The target is an acyl carrier protein from Pseudoxanthomonas, or possibly one domain of it. The site of interest combines a helical surface, where hydrophobic and acidic side chains lie together, with a short strand and its flanking loops.

Target sequence: MNEKDRILDRLRTMLQERFDADPNQVTEETKLSQLGVDSILMADMMIDIESDLDFTFKTLDLPKNPSVGDVVRLIQESMQPAG

The binder is a nanobody of 124 residues, starting from this sequence: QVQLQESGGGLVQTGGSLRLSCKASGRTDDIDLMAWSRQAPGKQREFVASIHLRTDGTYYSGSVKGRFTVSRDNAKETVYLQMNDLKPEDSAVYYCAAIYLSDSDDGWGLQLYWGRGTQVTVSS

The predicted pose of the binder on its target:
């Protein structure tokens, strides 16, 4: 399983547990707003993501009306070694 | 920047209790959430509990729900983790985190800071 798929699966699980989202209906194109996730709830979930995927955020910036794919991309970028 | 100092860790027997504290200093008046995570040797860090400092809303991981309670003291800028009915699998370094949020027309911003951790060891 590649890194992106692992991240996406973990996000689906967290979204199901926290927001009762059907993981079979969550794609990279799904908007967090459609799942009832706001910036406060996302921050709560990010602590869990950082712990679960063993990486460290310092600062996280997402676009307005972010999608699940935006979160996956940001996590992947945060896991890359410094250049 | 905020500094976080955890305390209250130690050695305790199975079934015992401990109370952890996390004192925030520096930039503290605009923290939105505080949280606890833990990491045992050779394992991934895992989320434990969080508290929203404006609403006192709390969230717990399934492994600790019903046994652990997160709370706060605004006057002391301190968040607590009360740990009851401790088990050997609760042994870990416990870390405190502080989260700052922004939500603007240009997007969402988040800053996350971790403390140094405090060791909890639960013996059989």

Numbering runs sequentially along each chain and follows no antibody scheme. All structures and changes in binding here are computed, not measured. Each design carries substitutions in the nanobody and is compared with the parent sequence, meaning the best design so far. The starting nanobody cannot be placed on the target with confidence.

The first design makes Ser104→Trp and Asp105→Gln in CDR3, and its predicted hold on the target is looser. It adds an aromatic ring and removes a negative charge, but neither version docks reliably, so no contact explains the difference.

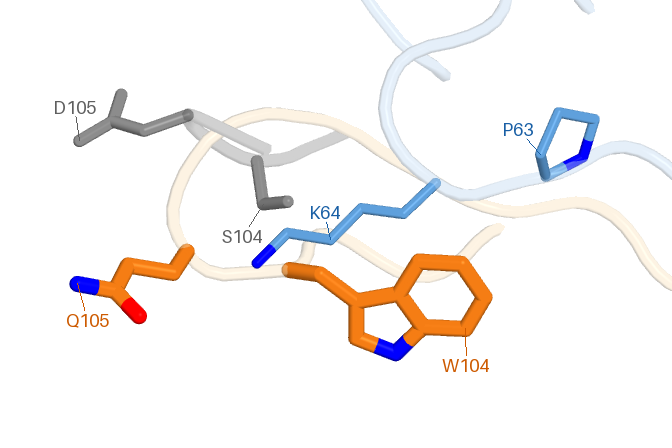
Ser104→Trp and Asp105→Gln near target Pro63 and Lys64, with the old binder laid onto the new pose; old side chains are gray, new ones orange and target residues blue. Dashes in these pictures mark polar contacts in a single prediction; some don't hold up in repeat predictions, and the text doesn't count them.

With Gly107→Trp and Gln111→Asn, also in CDR3, binding is expected to decrease relative to the parent sequence. A flexible glycine gives way to the bulkiest side chain and an amide is shortened, yet the orientation remains uncertain.

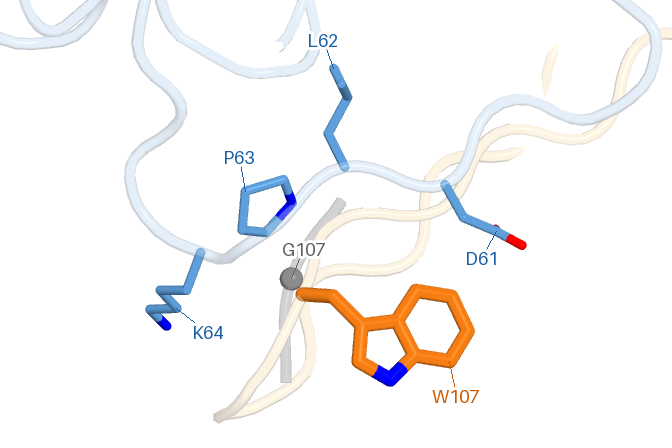
Gly107→Trp beside target Asp61, Leu62, Pro63 and Lys64.

The design with Tyr59→Asp in CDR2 and Gly109→Trp in CDR3 is predicted to be the weaker binder. Extra negative charge could be unwelcome on an acidic target, but without a dependable structure that is only a guess.

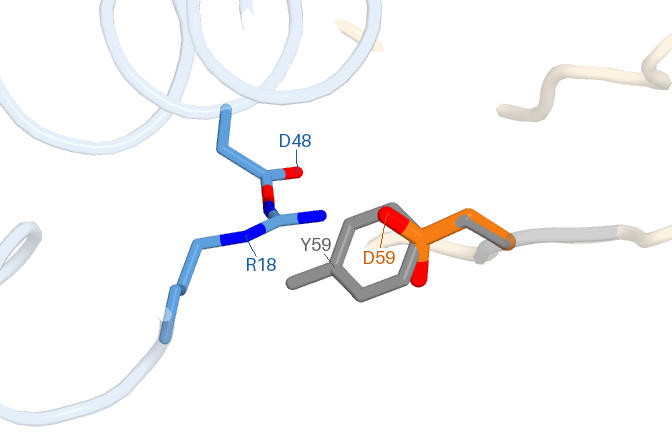
Tyr59→Asp near target Arg18 and Asp48, with the old binder laid onto the new pose.

Following Ala35→Trp in CDR1 and His52→Trp in CDR2, the modelled complex is less stable. Both substitutions enlarge the side chain, and the added bulk brings no settled binding mode.

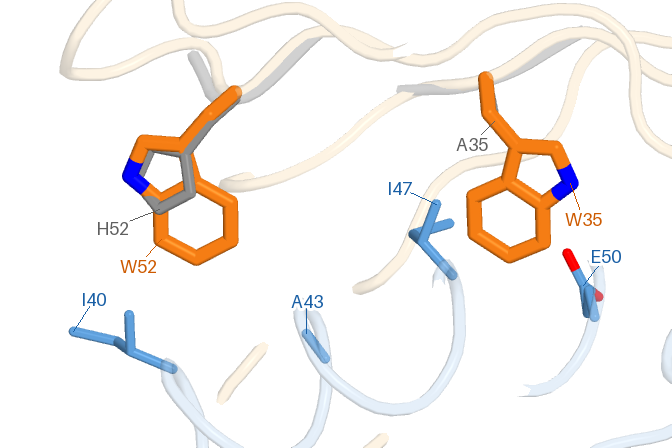
His52→Trp and Ala35→Trp near target Ile40, Ala43, Ile47 and Glu50, with the old binder laid onto the new pose.

If Leu33→Phe in CDR1 and Leu101→Phe in CDR3 are introduced, binding is predicted to weaken. Both positions stay hydrophobic while trading a branched chain for a flat ring, and again there are no trustworthy contacts to interpret.

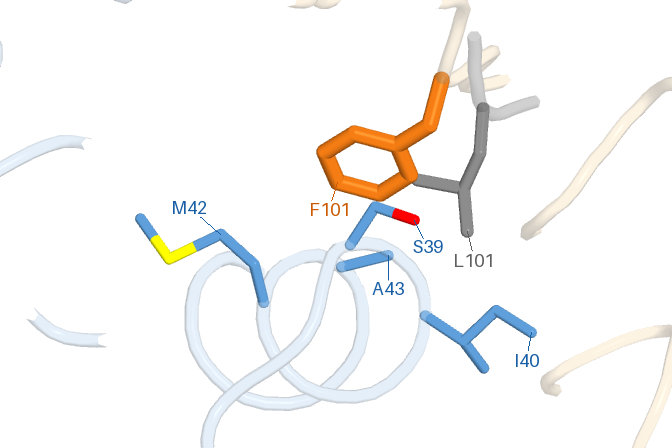
Leu101→Phe beside target Ser39, Ile40, Met42 and Ala43.

As for Ile99→Asp and Gly107→His in CDR3, predicted binding suffers. A hydrophobic side chain becomes charged and the loop loses a glycine, with the nanobody's position still unresolved.

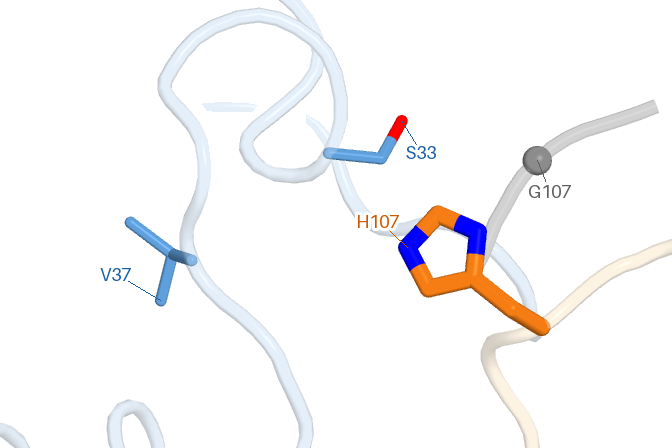
Gly107→His near target Ser33 and Val37, with the old binder laid onto the new pose.

The next change is Leu101→Pro with Leu110→Ile, both in CDR3, and the computed hold is looser. Proline and β-branched isoleucine both restrict the backbone, but no reliable complex emerges to show whether that matters. The starting sequence remains the parent.

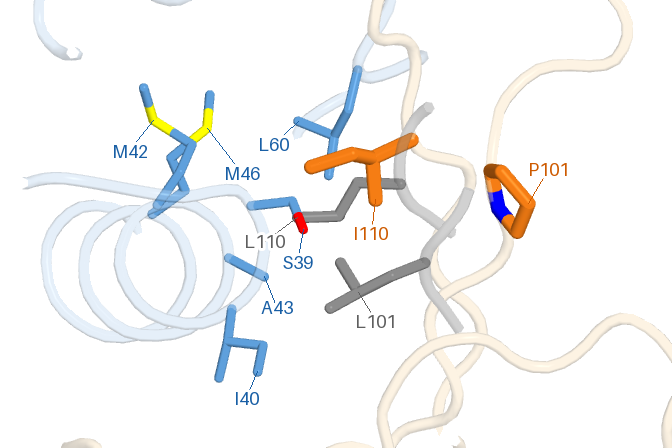
Leu110→Ile and Leu101→Pro near target Ser39, Ile40, Met42, Ala43, Met46 and Leu60.

Once Trp108→Ile and Gly109→Thr are made in CDR3, binding is expected to increase greatly, and this design becomes the parent sequence. There is now a defined interface to read. The nanobody's Ile108 rests against target Ser39, Met42 and Pro66, and its backbone hydrogen-bonds to that of target Leu62. Next to it, Thr109 forms a hydrogen bond with target Asp61.

Further along CDR3, Leu110 and Leu112 make main-chain hydrogen bonds with target Leu60 and Lys58, respectively. This alternating pattern suggests that the loop pairs with the target's strand as though extending a β-sheet. Isoleucine and threonine both favor extended backbones, which may be why the pair works, although their contributions cannot be separated.

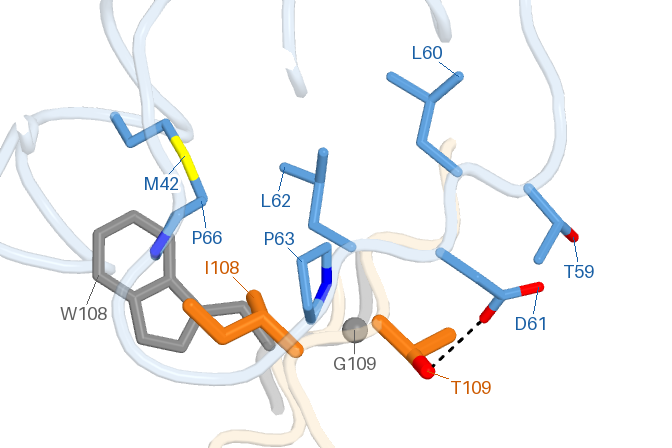
Trp108→Ile and Gly109→Thr with target Met42, Asp61, Leu62 and Pro66.

Built on this parent, the design with Asp103→Leu and Leu110→Lys in CDR3 is predicted to be a far weaker binder, and it no longer docks convincingly. In the parent, Asp103 hydrogen-bonds to target Ser39 and forms a salt bridge with target Lys64, while Leu110 nestles against target Ala43, Met46 and Leu60. The substitutions put a hydrocarbon in a polar spot and a charge in a greasy one, and either mismatch could be responsible.

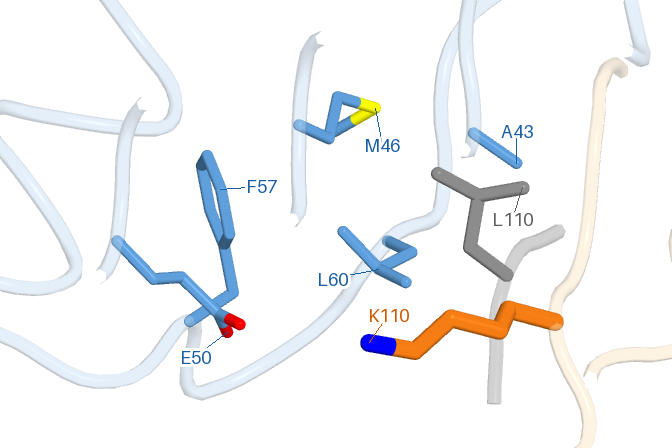
Leu110→Lys with target Ala43, Met46, Glu50, Phe57 and Leu60.

After Leu33→Pro in CDR1 and Leu101→Gly in CDR3, the complex is computed to be less stable. Pro33 actually reaches more of the target than leucine does, adding Ala43 and Ile47 to the contact with Asp44. Gly101, however, only grazes target Ser39, where leucine covers both Ser39 and Ile40.

The nanobody also shifts. Its framework Arg45 loses a salt bridge to target Glu50, its Phe47 leaves target Ile47, and its Asp32 comes close to the like charge of target Asp44. New framework contacts with target Thr56 and Gln80 apparently do not compensate.

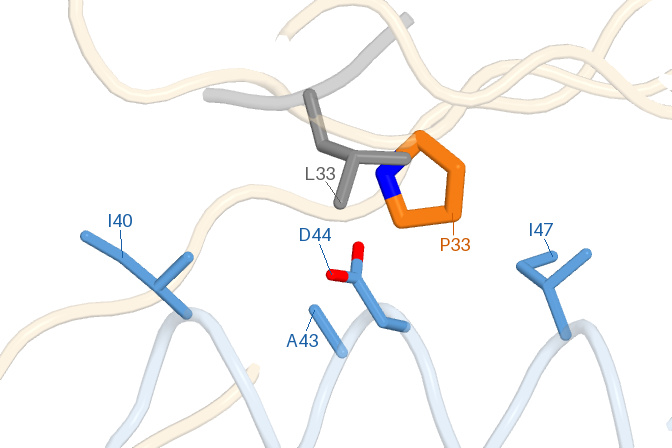
Leu33→Pro with target Ile40, Ala43, Asp44 and Ile47.

If Asp103→Gln and Ile108→Lys go into CDR3, binding is expected to weaken sharply. No reliable placement survives. Glutamine can hydrogen-bond but lacks the charge that aspartate presents to target Lys64, and lysine is probably a poor replacement for an isoleucine lying against target Met42 and Pro66.

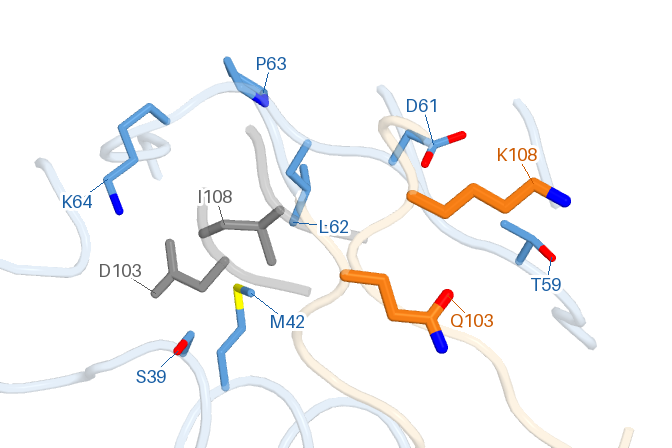
Ile108→Lys and Asp103→Gln near target Ser39, Met42, Leu62 and Lys64, with the variant laid onto the earlier design's pose.

In the case of Tyr59→Val in CDR2 with Leu101→Gly in CDR3, modelled binding suffers. The tyrosine lies against target Arg18, whereas the shorter valine finds no lasting partner, and Gly101 again gives up target Ile40. As the nanobody moves, its Arg45 loses target Glu50, its Ser50 loses a hydrogen bond to target Asp44, and its Asp103 approaches the like-charged target Asp38. Both Gly101 designs shift and fall behind, which suggests that the leucine helps seat the nanobody, though neither tests it alone.

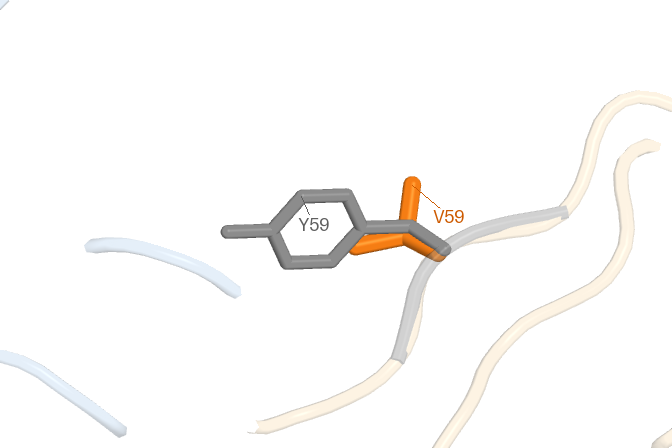
Tyr59→Val with the old binder laid onto the new pose and no target residue close enough to draw.

Pairing Asp103→Gln with Leu110→Asn in CDR3 gives a much looser predicted hold, and the docking becomes uncertain. Asparagine is close to leucine in size, but its amide would find little to bond with among the side chains of target Ala43, Met46 and Leu60. Position 103 loses its charge at the same time, so the cause is again ambiguous.

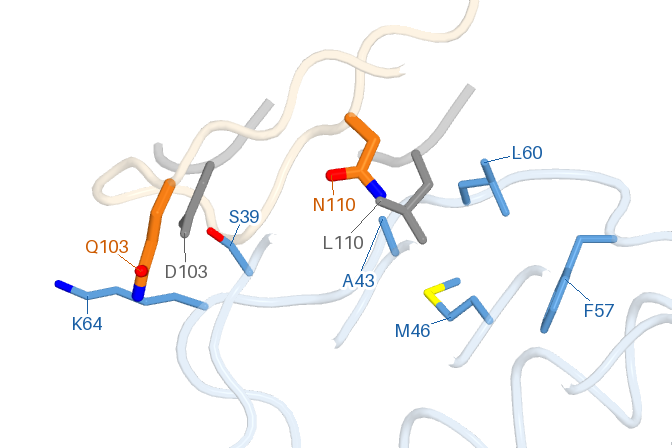
Leu110→Asn and Asp103→Gln near target Ser39, Ala43, Met46, Leu60 and Lys64.

With Asp103→Glu and Ser104→Glu in CDR3, binding is expected to stay about level, and the parent sequence is retained. Glu103 keeps the hydrogen bond to target Ser39 but loses the packing against it and the salt bridge to target Lys64. Position 104 only brushes that lysine, whether as serine or glutamate. The salt bridge therefore looks dispensable, at least while an acid at 103 still engages the serine.

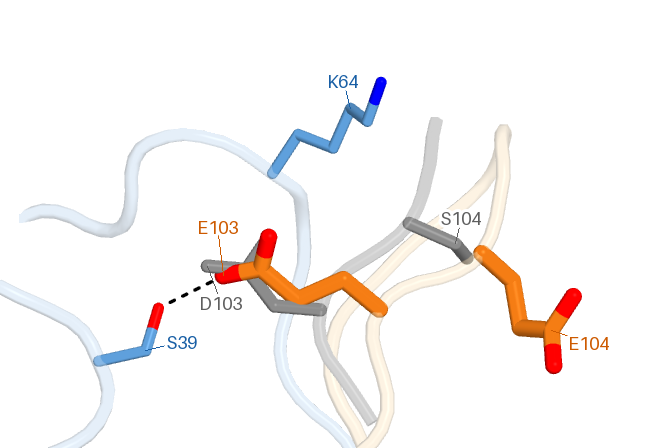
Asp103→Glu and Ser104→Glu with target Ser39 and Lys64.

The design carrying Asp103→Lys and Ile108→Val in CDR3 is predicted to bind far more weakly, and has no well-defined position on the target. Lysine reverses the charge next to target Lys64, while valine offers one carbon less to target Met42 and Pro66. The reversal is the more drastic chemistry, but the smaller side chain cannot be cleared of blame.

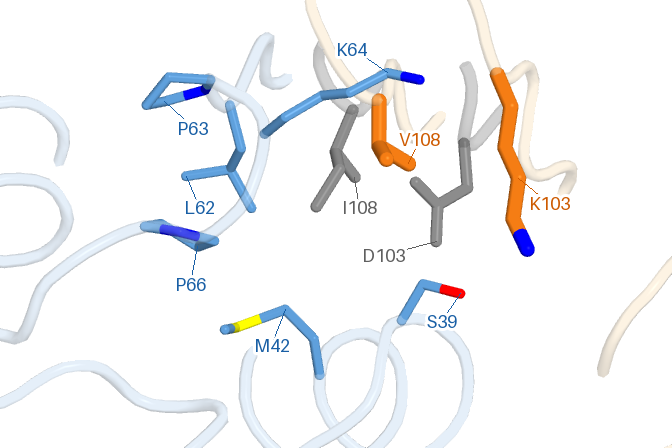
Ile108→Val and Asp103→Lys near target Ser39, Met42, Lys64 and Pro66.

Following His52→Ile in CDR2 and Asp103→Glu in CDR3, the modelled complex is much more stable, and both substitutions pass into the parent sequence. Histidine touches target Ile40 and Asp44, while isoleucine touches only Ile40. Glu103 again keeps the hydrogen bond to target Ser39 without the salt bridge, and the nanobody's framework Gln44 gains a hydrogen bond to the backbone of target Ser51.

Since Glu103 also appears in a design that makes little difference, Ile52 is the likelier source of the gain, although it is never tested alone. An aliphatic side chain may suit target Ile40 better than a polar ring does, but the contacts hardly account for so large an effect.

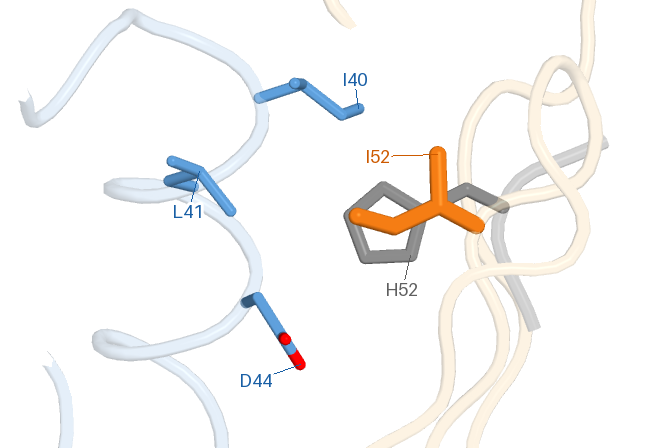
His52→Ile with target Ile40, Leu41 and Asp44.

If Asp32→Leu in CDR1 and Ser50→Ala in CDR2 are added, predicted binding weakens greatly and the pose becomes unreliable. Asp32 lies against target Ile40, so leucine might seem a natural fit. Alanine, however, lacks the hydroxyl with which Ser50 hydrogen-bonds to target Asp44. Leaving that carboxylate without its partner is a plausible cost, though the aspartate may also have a role that its contact does not reveal.

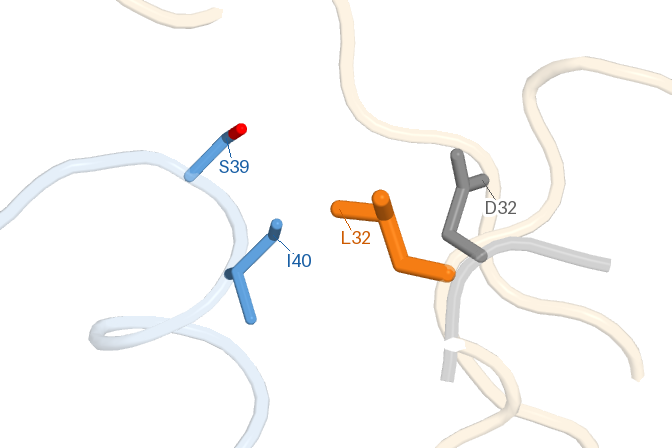
Asp32→Leu with target Ser39 and Ile40.

As for Leu33→Ile in CDR1 and Leu112→Gln in CDR3, predicted binding improves, and both are kept. Leu33 touches only target Asp44, whereas Ile33 spreads along the helix over target Ile40, Ala43, Asp44 and Ile47. Gln112 preserves leucine's packing on target Phe57 and its main-chain pairing with target Lys58. It adds hydrogen bonds to target Glu50 and the backbone of Phe57, and its own backbone bonds further with Lys58.

Elsewhere, the nanobody's Ile52 reaches target Asp44 and its Tyr113 meets target Lys58, while its Ile99 loses target Ala43. Both broader packing and added polar bonding could contribute to the gain.

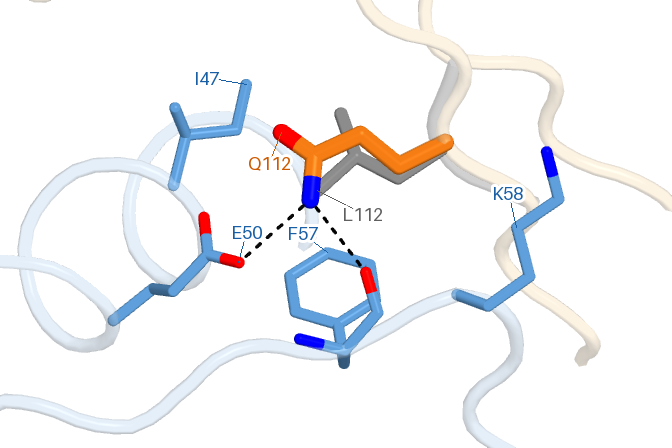
Leu112→Gln with target Ile47, Glu50, Phe57 and Lys58.

This last design is the best overall. It carries Leu33→Ile, His52→Ile, Asp103→Glu, Trp108→Ile, Gly109→Thr and Leu112→Gln, has a confidently modelled interface, and is predicted to bind far better than the starting nanobody.

Final sequence: QVQLQESGGGLVQTGGSLRLSCKASGRTDDIDIMAWSRQAPGKQREFVASIILRTDGTYYSGSVKGRFTVSRDNAKETVYLQMNDLKPEDSAVYYCAAIYLSESDDGITLQQYWGRGTQVTVSS

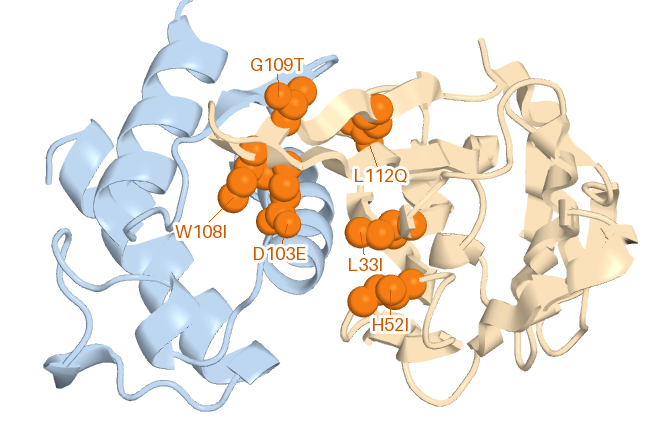
The whole final complex, with the target pale blue, the binder pale orange and side chains that differ from the start as orange spheres.

For this target, the predictions favor an extended CDR3 whose positions 108, 110 and 112 pair with the backbone of target Leu62, Leu60 and Lys58. The preferred side chains are aliphatic at 108 and 110, covering target Met42, Pro66, Ala43 and Met46, and polar at 109 and 112, where threonine and glutamine bond to target Asp61 and Glu50. Over the helical patch around target Ile40 and Ile47, they favor branched hydrophobic residues at binder positions 33, 52, 99 and 101, supported by Phe47. They also favor keeping a hydroxyl at binder position 50 for target Asp44, an acid at 103 for target Ser39, and tyrosine at 59 against target Arg18.

The predictions argue against lysine at 108 or 110, asparagine at 110, glycine at 101 and a nonacidic residue at 103, and they give no encouragement to adding large aromatic side chains. Because every design changes two positions together, these preferences are inferences from pairs of substitutions.